Designing a minibinder against Hsp70-Hsp90 organising protein

The chemical problem at this site was to cover oily patches of phenylalanine, leucine and alanine while satisfying the charged side chains scattered among them. The target was Hsp70-Hsp90 organising protein from Dinophyceae, possibly just one domain of it, and the binder was an 86-residue protein with three helices. All structures and changes in binding described here were computed, not measured.

Target sequence: MEDPKAAEAKARGNAAFAEKDFATAIKHFTEAISHSTHHVFYSNRSACYASLGEYEKALEDGSECVKLKPDWPKGYARKGLAEFFLKRYDEAAETYKKGLELAPEDPSLKEGLQKVMDAKYDVSPAASSSDSAEDLFGKFDANSLTMAAARNPRVKEHLH

Starting binder: SKEKKEELKRLLLEIQKDVLEDKIEQLLEVAKEEGFEGFIEKAEELLKELKNVKSVEEAIELVKKIQEVAKEIIILRKAARNFIDD

Backbone model:
């Protein structure tokens, strides 16, 4: 990608993304696309849309990325992520598997496929430690909620 | 007595709602820190839903929603950290 205006817009988009200003990053990657068509701009814009929760638009850009560069594994990670959040689990699994044909050891694609399979079958008894709600809260489920309430001093006072 | 059992149920629910609120606020804090506007909205919707929770069963159902949102935030955060290409 050699267009100087596209390169400058991409750099501004990357800077906005680093600041977690995804709306601004989208504007800059859109500007980059207006100057030059390149799969990386669509990949980057897809990630921005996903970060904002605009998963249909993330899917459009992820799909365009795969179309432009079908031998690039990251395009499949972008497309599959959007399909996952849209709850299109069969499509997401197919997309991640295509990416894994290109890069069988890619951690993002492997984790993505695992998350899809967990969600599709509604079973996650041994969920990967990297994707568990425990990473955010520690243990939190219906049982822990009930136990926390039962052990509260206000409950003990009421029982006495 | 039935009155004392109902009072205990109300107390337990109040405590459960305090715990749920704390967890939802943690989701909101992470979503704001990451700039995940869609999840900010989801967390705010969970806070509104929490205000209308009237039973332990509803509180337990909200646990499932909170867990799902938390898992989704973690997935998205990991994807965002692997953003930079080149």
């Amino acid at each position: 990608m050699e267009d100087p205006k596209a390169a400058e817009a991409k750099a501004r988009g990357n800077a906005a993304f680093a600041e977690k200003d995804f709306a601004t990053a989208i504007k800059h990657f859109t500007e980059a696309i207006s100057h030059s068509t390149h799969h990386v701009f669509y990949s980057n814009r897809s990630a921005c849309y996903a970060s904002l929760g605009e998963y249909e638009k993330a899917l459009e850009d992820g799909s365009e990325c795969v179309k432009l560069k079908p031998d690039w594994p990251k395009g499949y990670a972008r497309k599959g992520l959007a399909e996952f959040f849209l709850k299109r689990y069969d499509e997401a699994a197919e997309t991640y598997k295509k990416g894994l044909e290109l890069a069988p050891e890619d951690p993002s694609l492997k984790e993505g496929l695992q998350k899809v399979m967990d969600a599709k079958y509604d079973v996650s008894p041994a969920a990967s430690s990297s994707d568990s709600a425990e990473d955010l809260f520690g243990k939190f489920d219906a049982n822990s909620l009930t136990m926390a309430a039962a052990r509260n001093p206000r409950v003990k006072e009421h029982l006495h | 007595s039935k009155e004392k059992k109902e009072e205990l149920k109300r107390l337990l629910l109040e405590i459960q709602k305090d715990v749920l609120e704390d967890k939802i606020e943690q989701l909101l804090e992470v979503a704001k820190e990451e700039g995940f506007e869609g999840f900010i909205e989801k967390a705010e919707e969970l806070l509104k839903e929490l205000k209308n929770v009237k039973s332990v069963e509803e509180a337990i159902e909200l646990v499932k929603k909170i867990q799902e949102v938390a898992k989704e935030i973690i997935i998205l955060r990991k994807a965002a950290r692997n953003f930079i290409d080149d």

Every edit was made in the binder, and each variant was compared with the baseline, the best design up to that point.

1. Consider L27->E/F39->Y/I75->Q/F83->L. L27 lay against target F137, F39 grazed target Y55 and F85, I75 rested on target F84, F85 and K115, and F83 sat among target F17, F29, N44 and A47. Predicted binding fell sharply. The model could not place the binder with confidence, perhaps because oily contacts had been traded for polar groups.

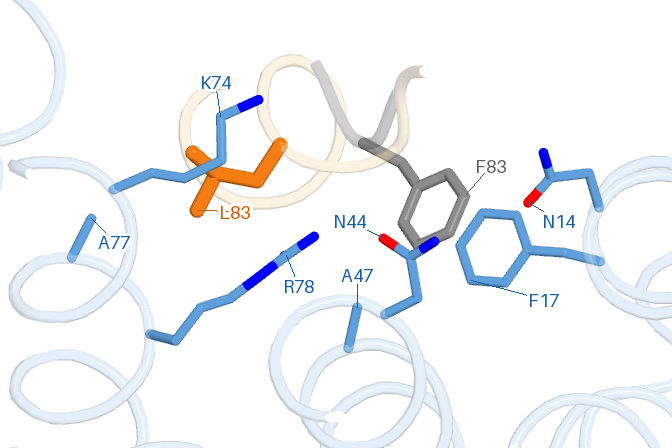
F83->L near target F17, N44 and A47, with the old side chain gray, the new one orange and the target's residues blue. The close-ups each come from a single predicted structure, whose polar contacts are dashed; the text goes by what most predictions agree on, which may be fewer bonds.

2. E14->W/Q26->W/I75->Q/K78->Y replaced residues that met target R154, F137, the F84/F85 patch and E111, respectively. It was likely a major setback for binding. No reliable complex emerged. Aromatic rings could not reproduce the salt bridges of E14 and K78, though repeating I75->Q may also have hurt.

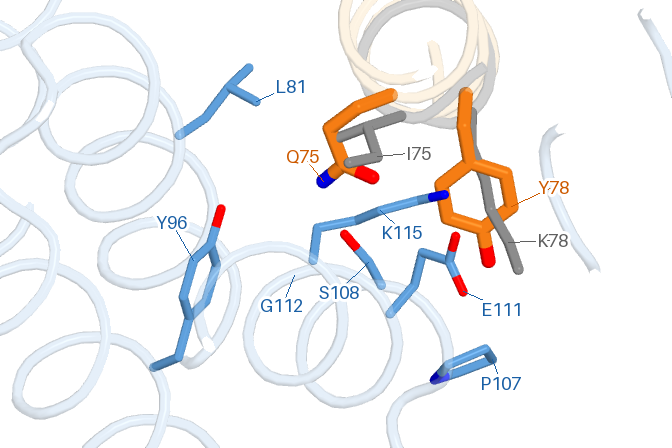
I75->Q and K78->Y near target L81, E111 and K115.

3. In L8->M/E34->K/Q67->R/L76->A, the old residues touched target H158, paired with target K20, hydrogen-bonded to the target F140 backbone, and covered target A50, S51 and F85, respectively. Against the baseline, it likely lost heavily on binding. Its placement was uncertain. Plausibly, lysine repelled target K20 and alanine left a gap.

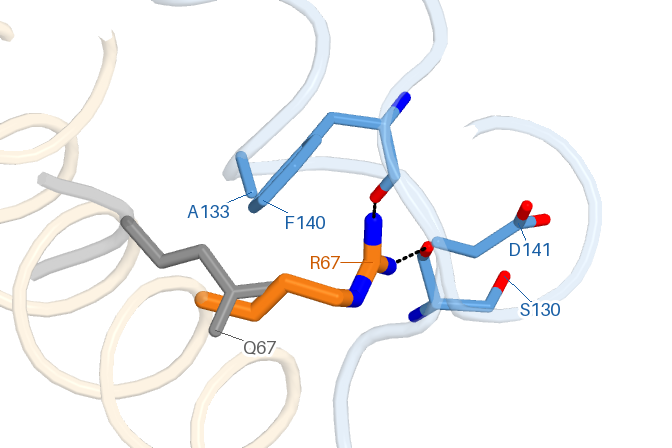
Q67->R near target A133, F140 and D141.

4. The binder was altered by L20->K/Q26->M/E34->D, where L20 had covered target F140 and L145, Q26 had touched target F137, and E34 had paired with target K20. Its predicted grip was greatly loosened. Again no dependable arrangement appeared. A charge facing oily residues was one suspect, and aspartate's shorter reach another.

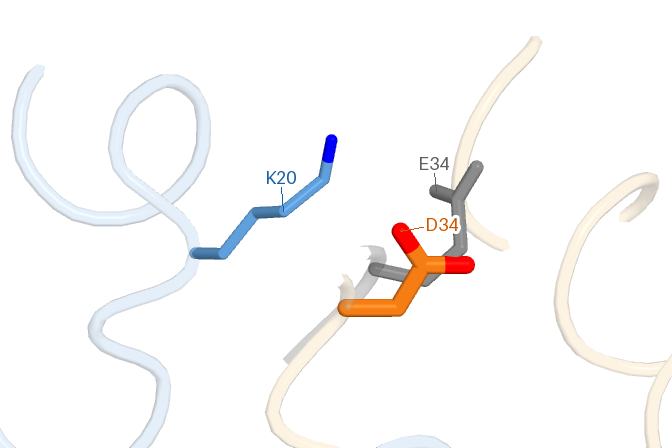
E34->D beside target K20.

5. Consider E7->A/E34->L/F36->Y. E7 brushed target H158, E34 held its salt bridge, and F36, in a loop, leaned on target F22 and S51. The variant tended to worsen predicted binding. A7 and Y36 kept the old partners, but L34 only skimmed target K20 and F22, making the lost charge pair the likeliest cost.

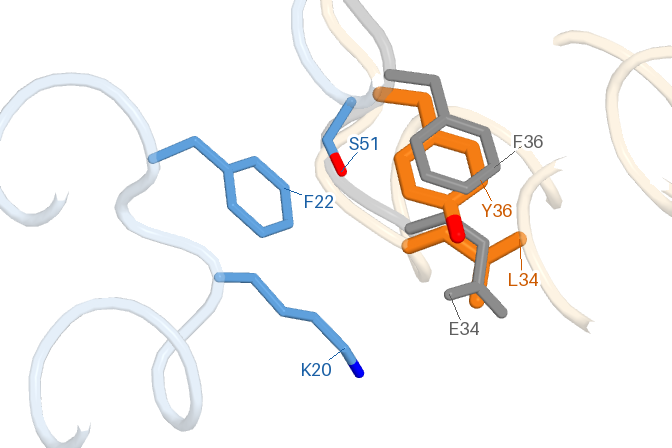
F36->Y and E34->L near target K20, F22 and S51.

6. L11->W/E72->F/I75->L/A80->L changed L11, against target R154, V155 and H158; E72, paired with target K87; I75, on the F84/F85 patch; and A80, just reaching target F17 and S51. It was likely a setback for binding. F72, L75 and L80 found oily partners, but W11 kept only target H158. The salt bridges to target K87 and R154 vanished, which may have outweighed the added packing.

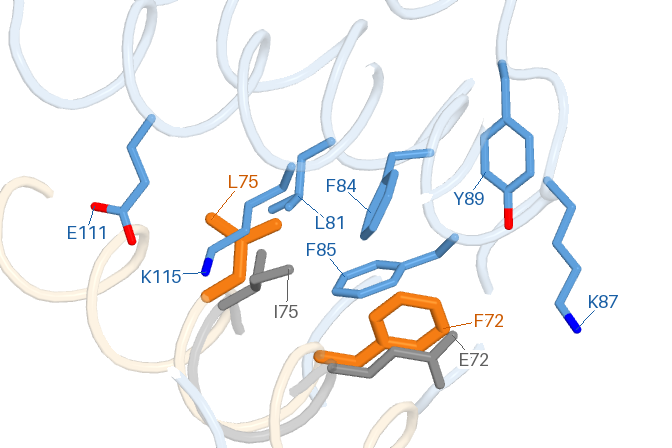
I75->L and E72->F near target F84, F85, K87 and K115.

7. In I15->V/A80->I/D85->V, I15 had rested on target A149 and N152, while A80 and D85 had scarcely reached target F17 and K10, respectively. Against the baseline, it likely won on binding, and it became the new baseline. V15 kept the same partners, I80 settled against target F17, and V85 had no steady partner. Filling the space beside that ring may have helped, though no edit was isolated.

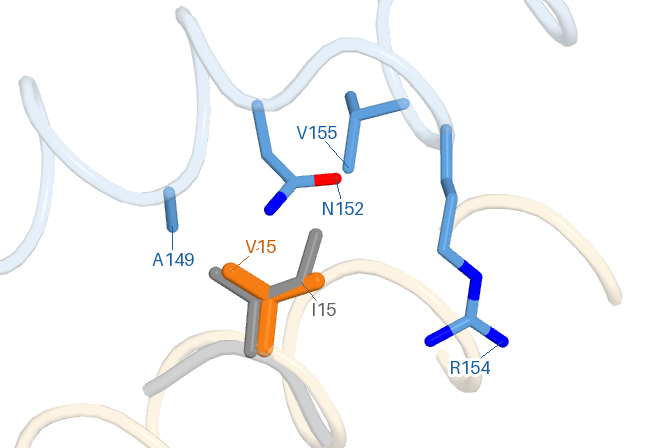
I15->V near target A149, N152 and V155.

8. The binder was altered by L8->Y/L76->N/D86->I. L8 had touched target H158 and L159, L76 had covered target A50 and F85, and D86 had bonded with target K10 and K74. Its predicted grip was loosened severely. Y8 shifted toward target V155, N76 hydrogen-bonded to the target A50 backbone, and I86 merely brushed target K10 and N14. Losing an acid between lysines and putting an amide on an oily patch were both plausible costs.

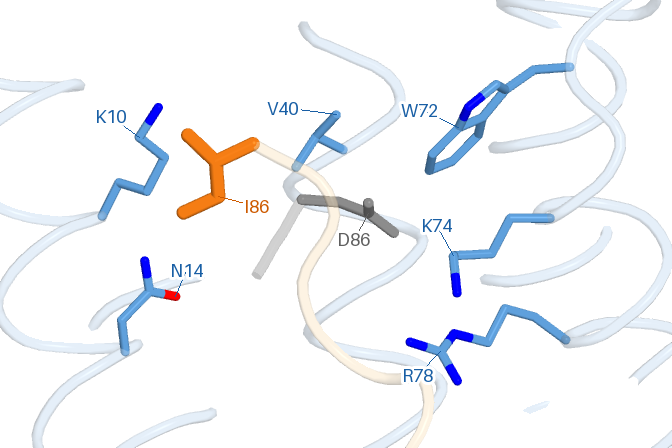
D86->I near target K10, N14 and K74.

9. Consider L11->W/V15->I/F39->Y, where L11 met target R154 and V155, V15 met target A149 and N152, and F39 grazed target Y55 and F85. It tended to weaken modelled binding. W11 hydrogen-bonded to target H158, I15 added target V155, and Y39 stayed peripheral. As in variant 6, E14 lost its bridge to target R154, suggesting that tryptophan disturbed the neighbouring pair.

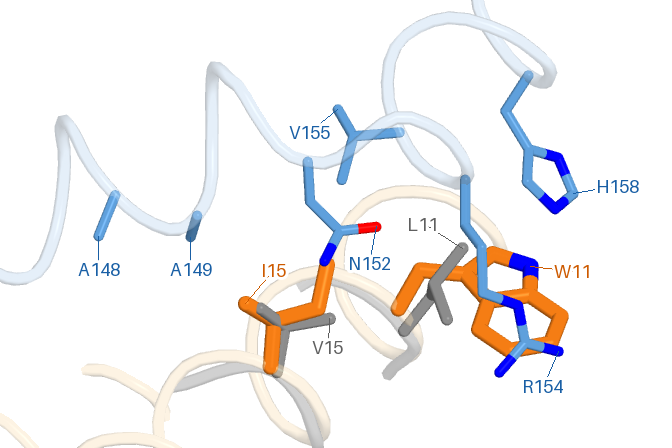
V15->I and L11->W near target A149, R154, V155 and H158.

10. Q16->V/L27->Y/I66->Y changed Q16, on target L145 and A149; L27, on target F137; and I66, on target F137 and F140. It was likely a step back for binding. V16 kept only L145, Y27 stayed on F137, and Y66 kept only F140. Binder K23 and Q26 also stopped packing against target F137, so the tyrosines may have disrupted the fit around that ring.

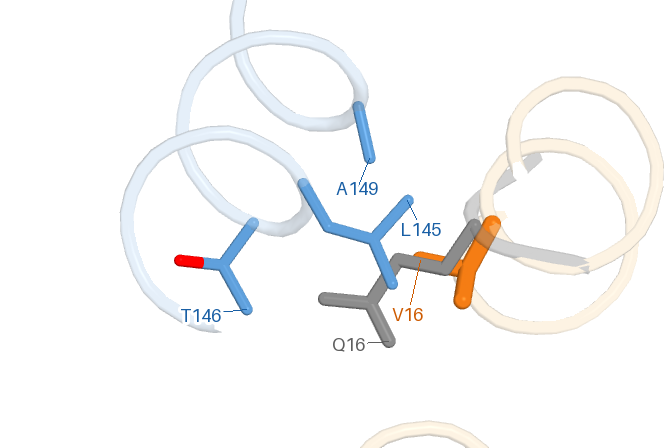
Q16->V near target L145, T146 and A149.

11. In E7->L/G35->E/G38->P/Q67->M, E7 had touched target H158, G35 had skirted target K20, and G38 and Q67 had hydrogen-bonded to the backbones of target L52 and F140, respectively. Against the baseline, it likely lost badly on binding. L7 drew back, E35 met target K20, and P38 and M67 made packing contacts in place of those bonds. Proline has no backbone NH and methionine no side-chain amide, which may explain the loss.

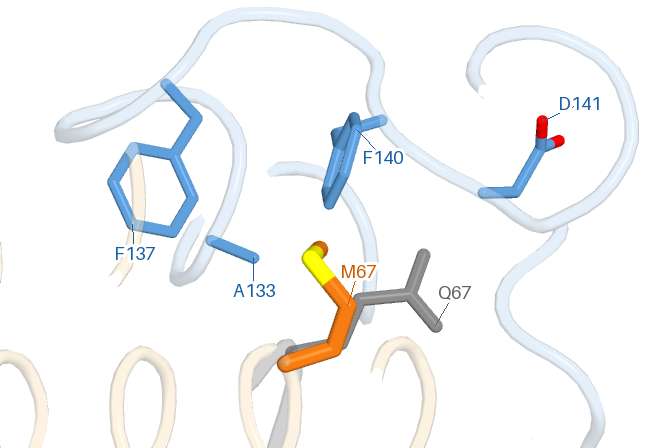
Q67->M near target A133, F137 and F140.

12. The binder was altered by E14->D/K23->V/Q26->W/I80->Y. E14 had paired with target R154, K23 and Q26 had lain along target F137, and I80 had touched target F17. Its predicted grip became much looser. D14 lost its partner, V23 kept only target F140, W26 added target L136, and Y80 left F17 for target A47, A50 and L81. Aspartate was probably too short, and tyrosine perhaps too bulky.

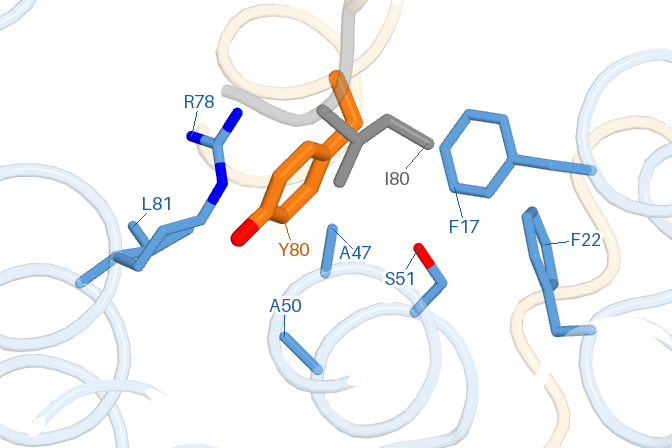
I80->Y near target F17, A47, A50 and L81.

13. Consider K4->G/L11->Q/I75->L/N82->P. K4 brushed target H158, L11 met target R154 and V155, I75 occupied its usual patch, and N82 had no steady partner. The variant tended to worsen computed binding. G4 lost contact, Q11 moved toward target H158, L75 traded target F85 for L81, and P82 skimmed target K74. Glycine and proline may also have destabilised their helices.

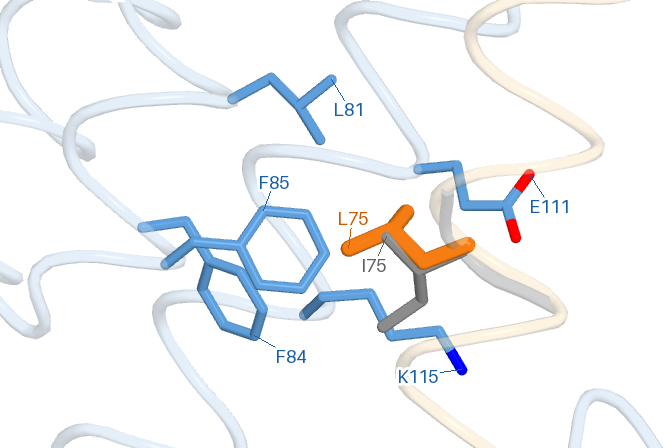
I75->L near target L81, F84, F85 and K115.

14. E37->L/A79->I/I84->L changed residues touching target L52, target L81, and target F17 and N44, respectively. It was likely a large setback for binding. L37 and I79 kept their partners, L84 swapped its packing for a backbone hydrogen bond to target K74, and binder I75 lost target F85. Crowding at position 79 was possible, but the contacts did not explain so large a fall.

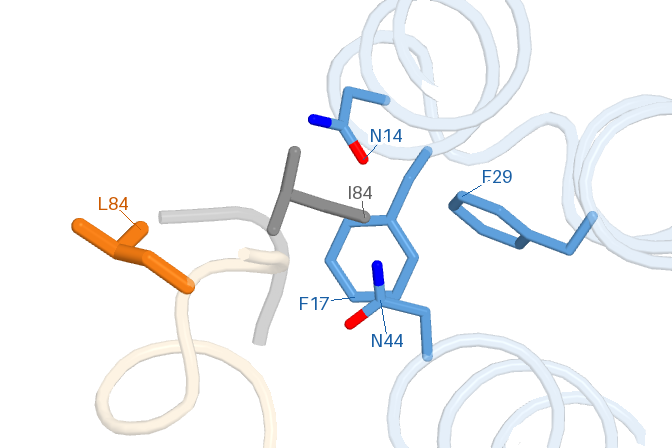
I84->L near target N14, F17 and N44.

15. In L12->I/D18->E/E37->A/F83->E, L12 had touched target A149, D18 nothing steadily, E37 target L52, and F83 target R78. Against the baseline, it likely won on binding, and all its edits were carried forward. I12 moved to target V155, E18 paired with target R154, and A37 barely reached the target. E83 formed a salt bridge with target K74 and hydrogen bonds with target K74, R78 and S108, despite the like charge of target D106 nearby. The acids probably suited these basic surroundings, though the credit could not be divided.

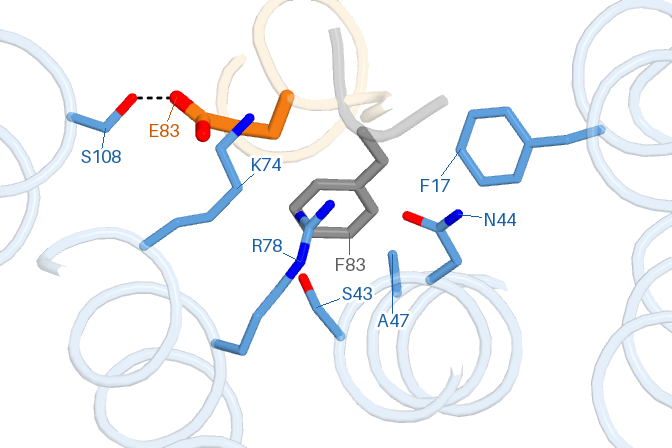
F83->E near target K74, R78 and S108.

16. The binder was altered by I84->G alone, removing a tail side chain that had rested on target F17. Its predicted grip was tightened, and this became the baseline. G84 made a backbone hydrogen bond to target R78, and binder D86 settled against target V40, W72 and K74. Glycine's flexibility probably let the tail seat itself in a way that isoleucine and leucine did not.

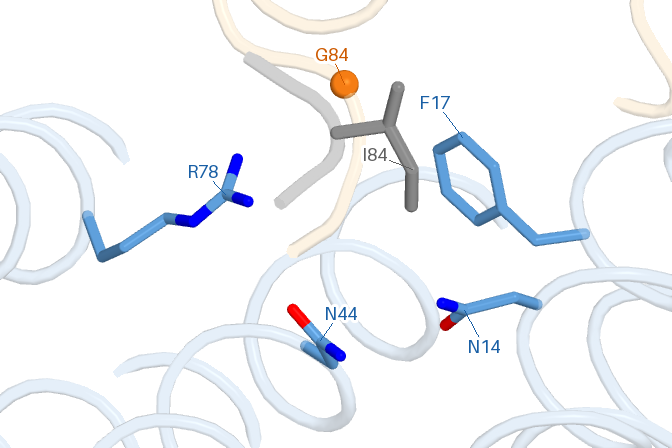
I84->G near target F17, N44 and R78.

17. Consider L11->Y, at the leucine lying against target R154, V155 and H158. It tended to leave predicted binding about the same, so the baseline stood. Y11 kept only target H158, while binder I74 gained target D135. Unlike tryptophan, tyrosine spared the E14 salt bridge, which may be why it was tolerated.

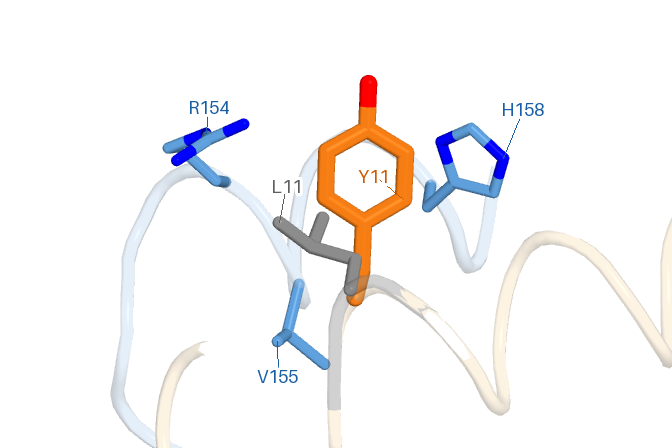
L11->Y near target R154, V155 and H158.

18. E14->D/L76->V/K78->P changed the partners of target R154, target A50 and F85, and target E111, respectively. It was likely a severe setback for binding. D14 and P78 had no steady contacts, V76 kept only target F85, and binder E72 lost target K87. The broken salt bridges, along with a proline inside the third helix, offered a plausible explanation.

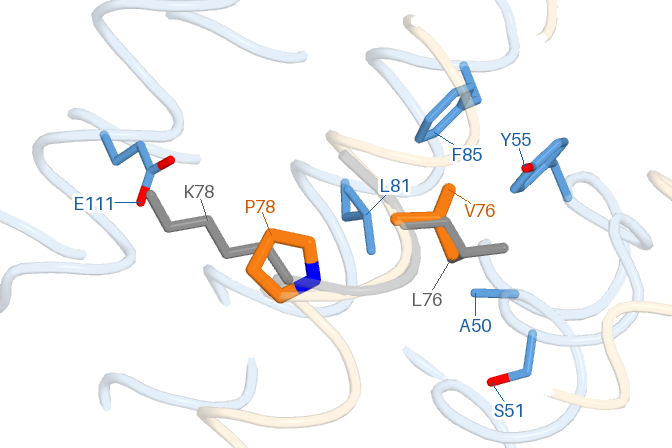
L76->V and K78->P near target A50, F85 and E111.

The best design overall was variant 16, carrying L12->I/I15->V/D18->E/E37->A/A80->I/F83->E/I84->G/D85->V. It had a confidently modelled interface and was predicted to bind far better than the start.

Final binder: SKEKKEELKRLILEVQKEVLEDKIEQLLEVAKEEGFAGFIEKAEELLKELKNVKSVEEAIELVKKIQEVAKEIIILRKAIRNEGVD

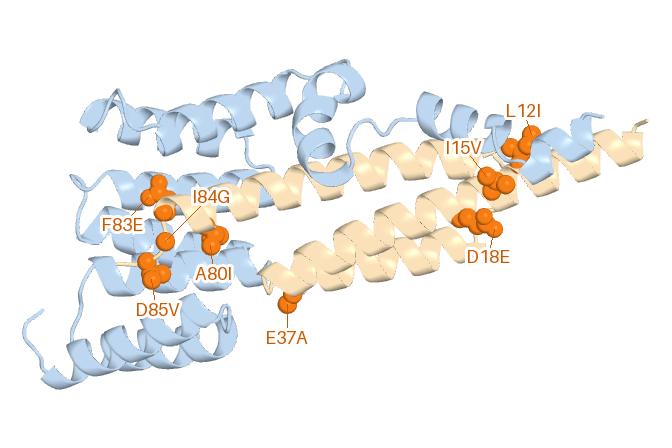
The whole final complex, with the target pale blue, the binder pale orange and side chains that differ from the start as orange spheres.

The predictions favored an aliphatic face on the binder: V19 and L20 against target L145; L27, V63 and I66 around target F137 and F140; I75 and L76 at target F85; and I80 against target F17. Around it, they favored charges with enough reach: E14 for target R154, E34 for target K20, E72 for target K87, and K78 for target E111. Binder G38 and Q67 supplied hydrogen bonds to the target's backbone. At the C-terminal end, the preferred design put acids at 83 and 86 beside target K74, with a flexible glycine at 84.

The predictions disfavored variants that shortened or removed those salt-bridging side chains, put polar groups on the oily face, introduced proline into helices, or placed tryptophan at binder position 11. Most of these lessons came from combined edits and remained inferences. Only the benefit of glycine at 84 and the tolerance of tyrosine at 11 were predicted in isolation.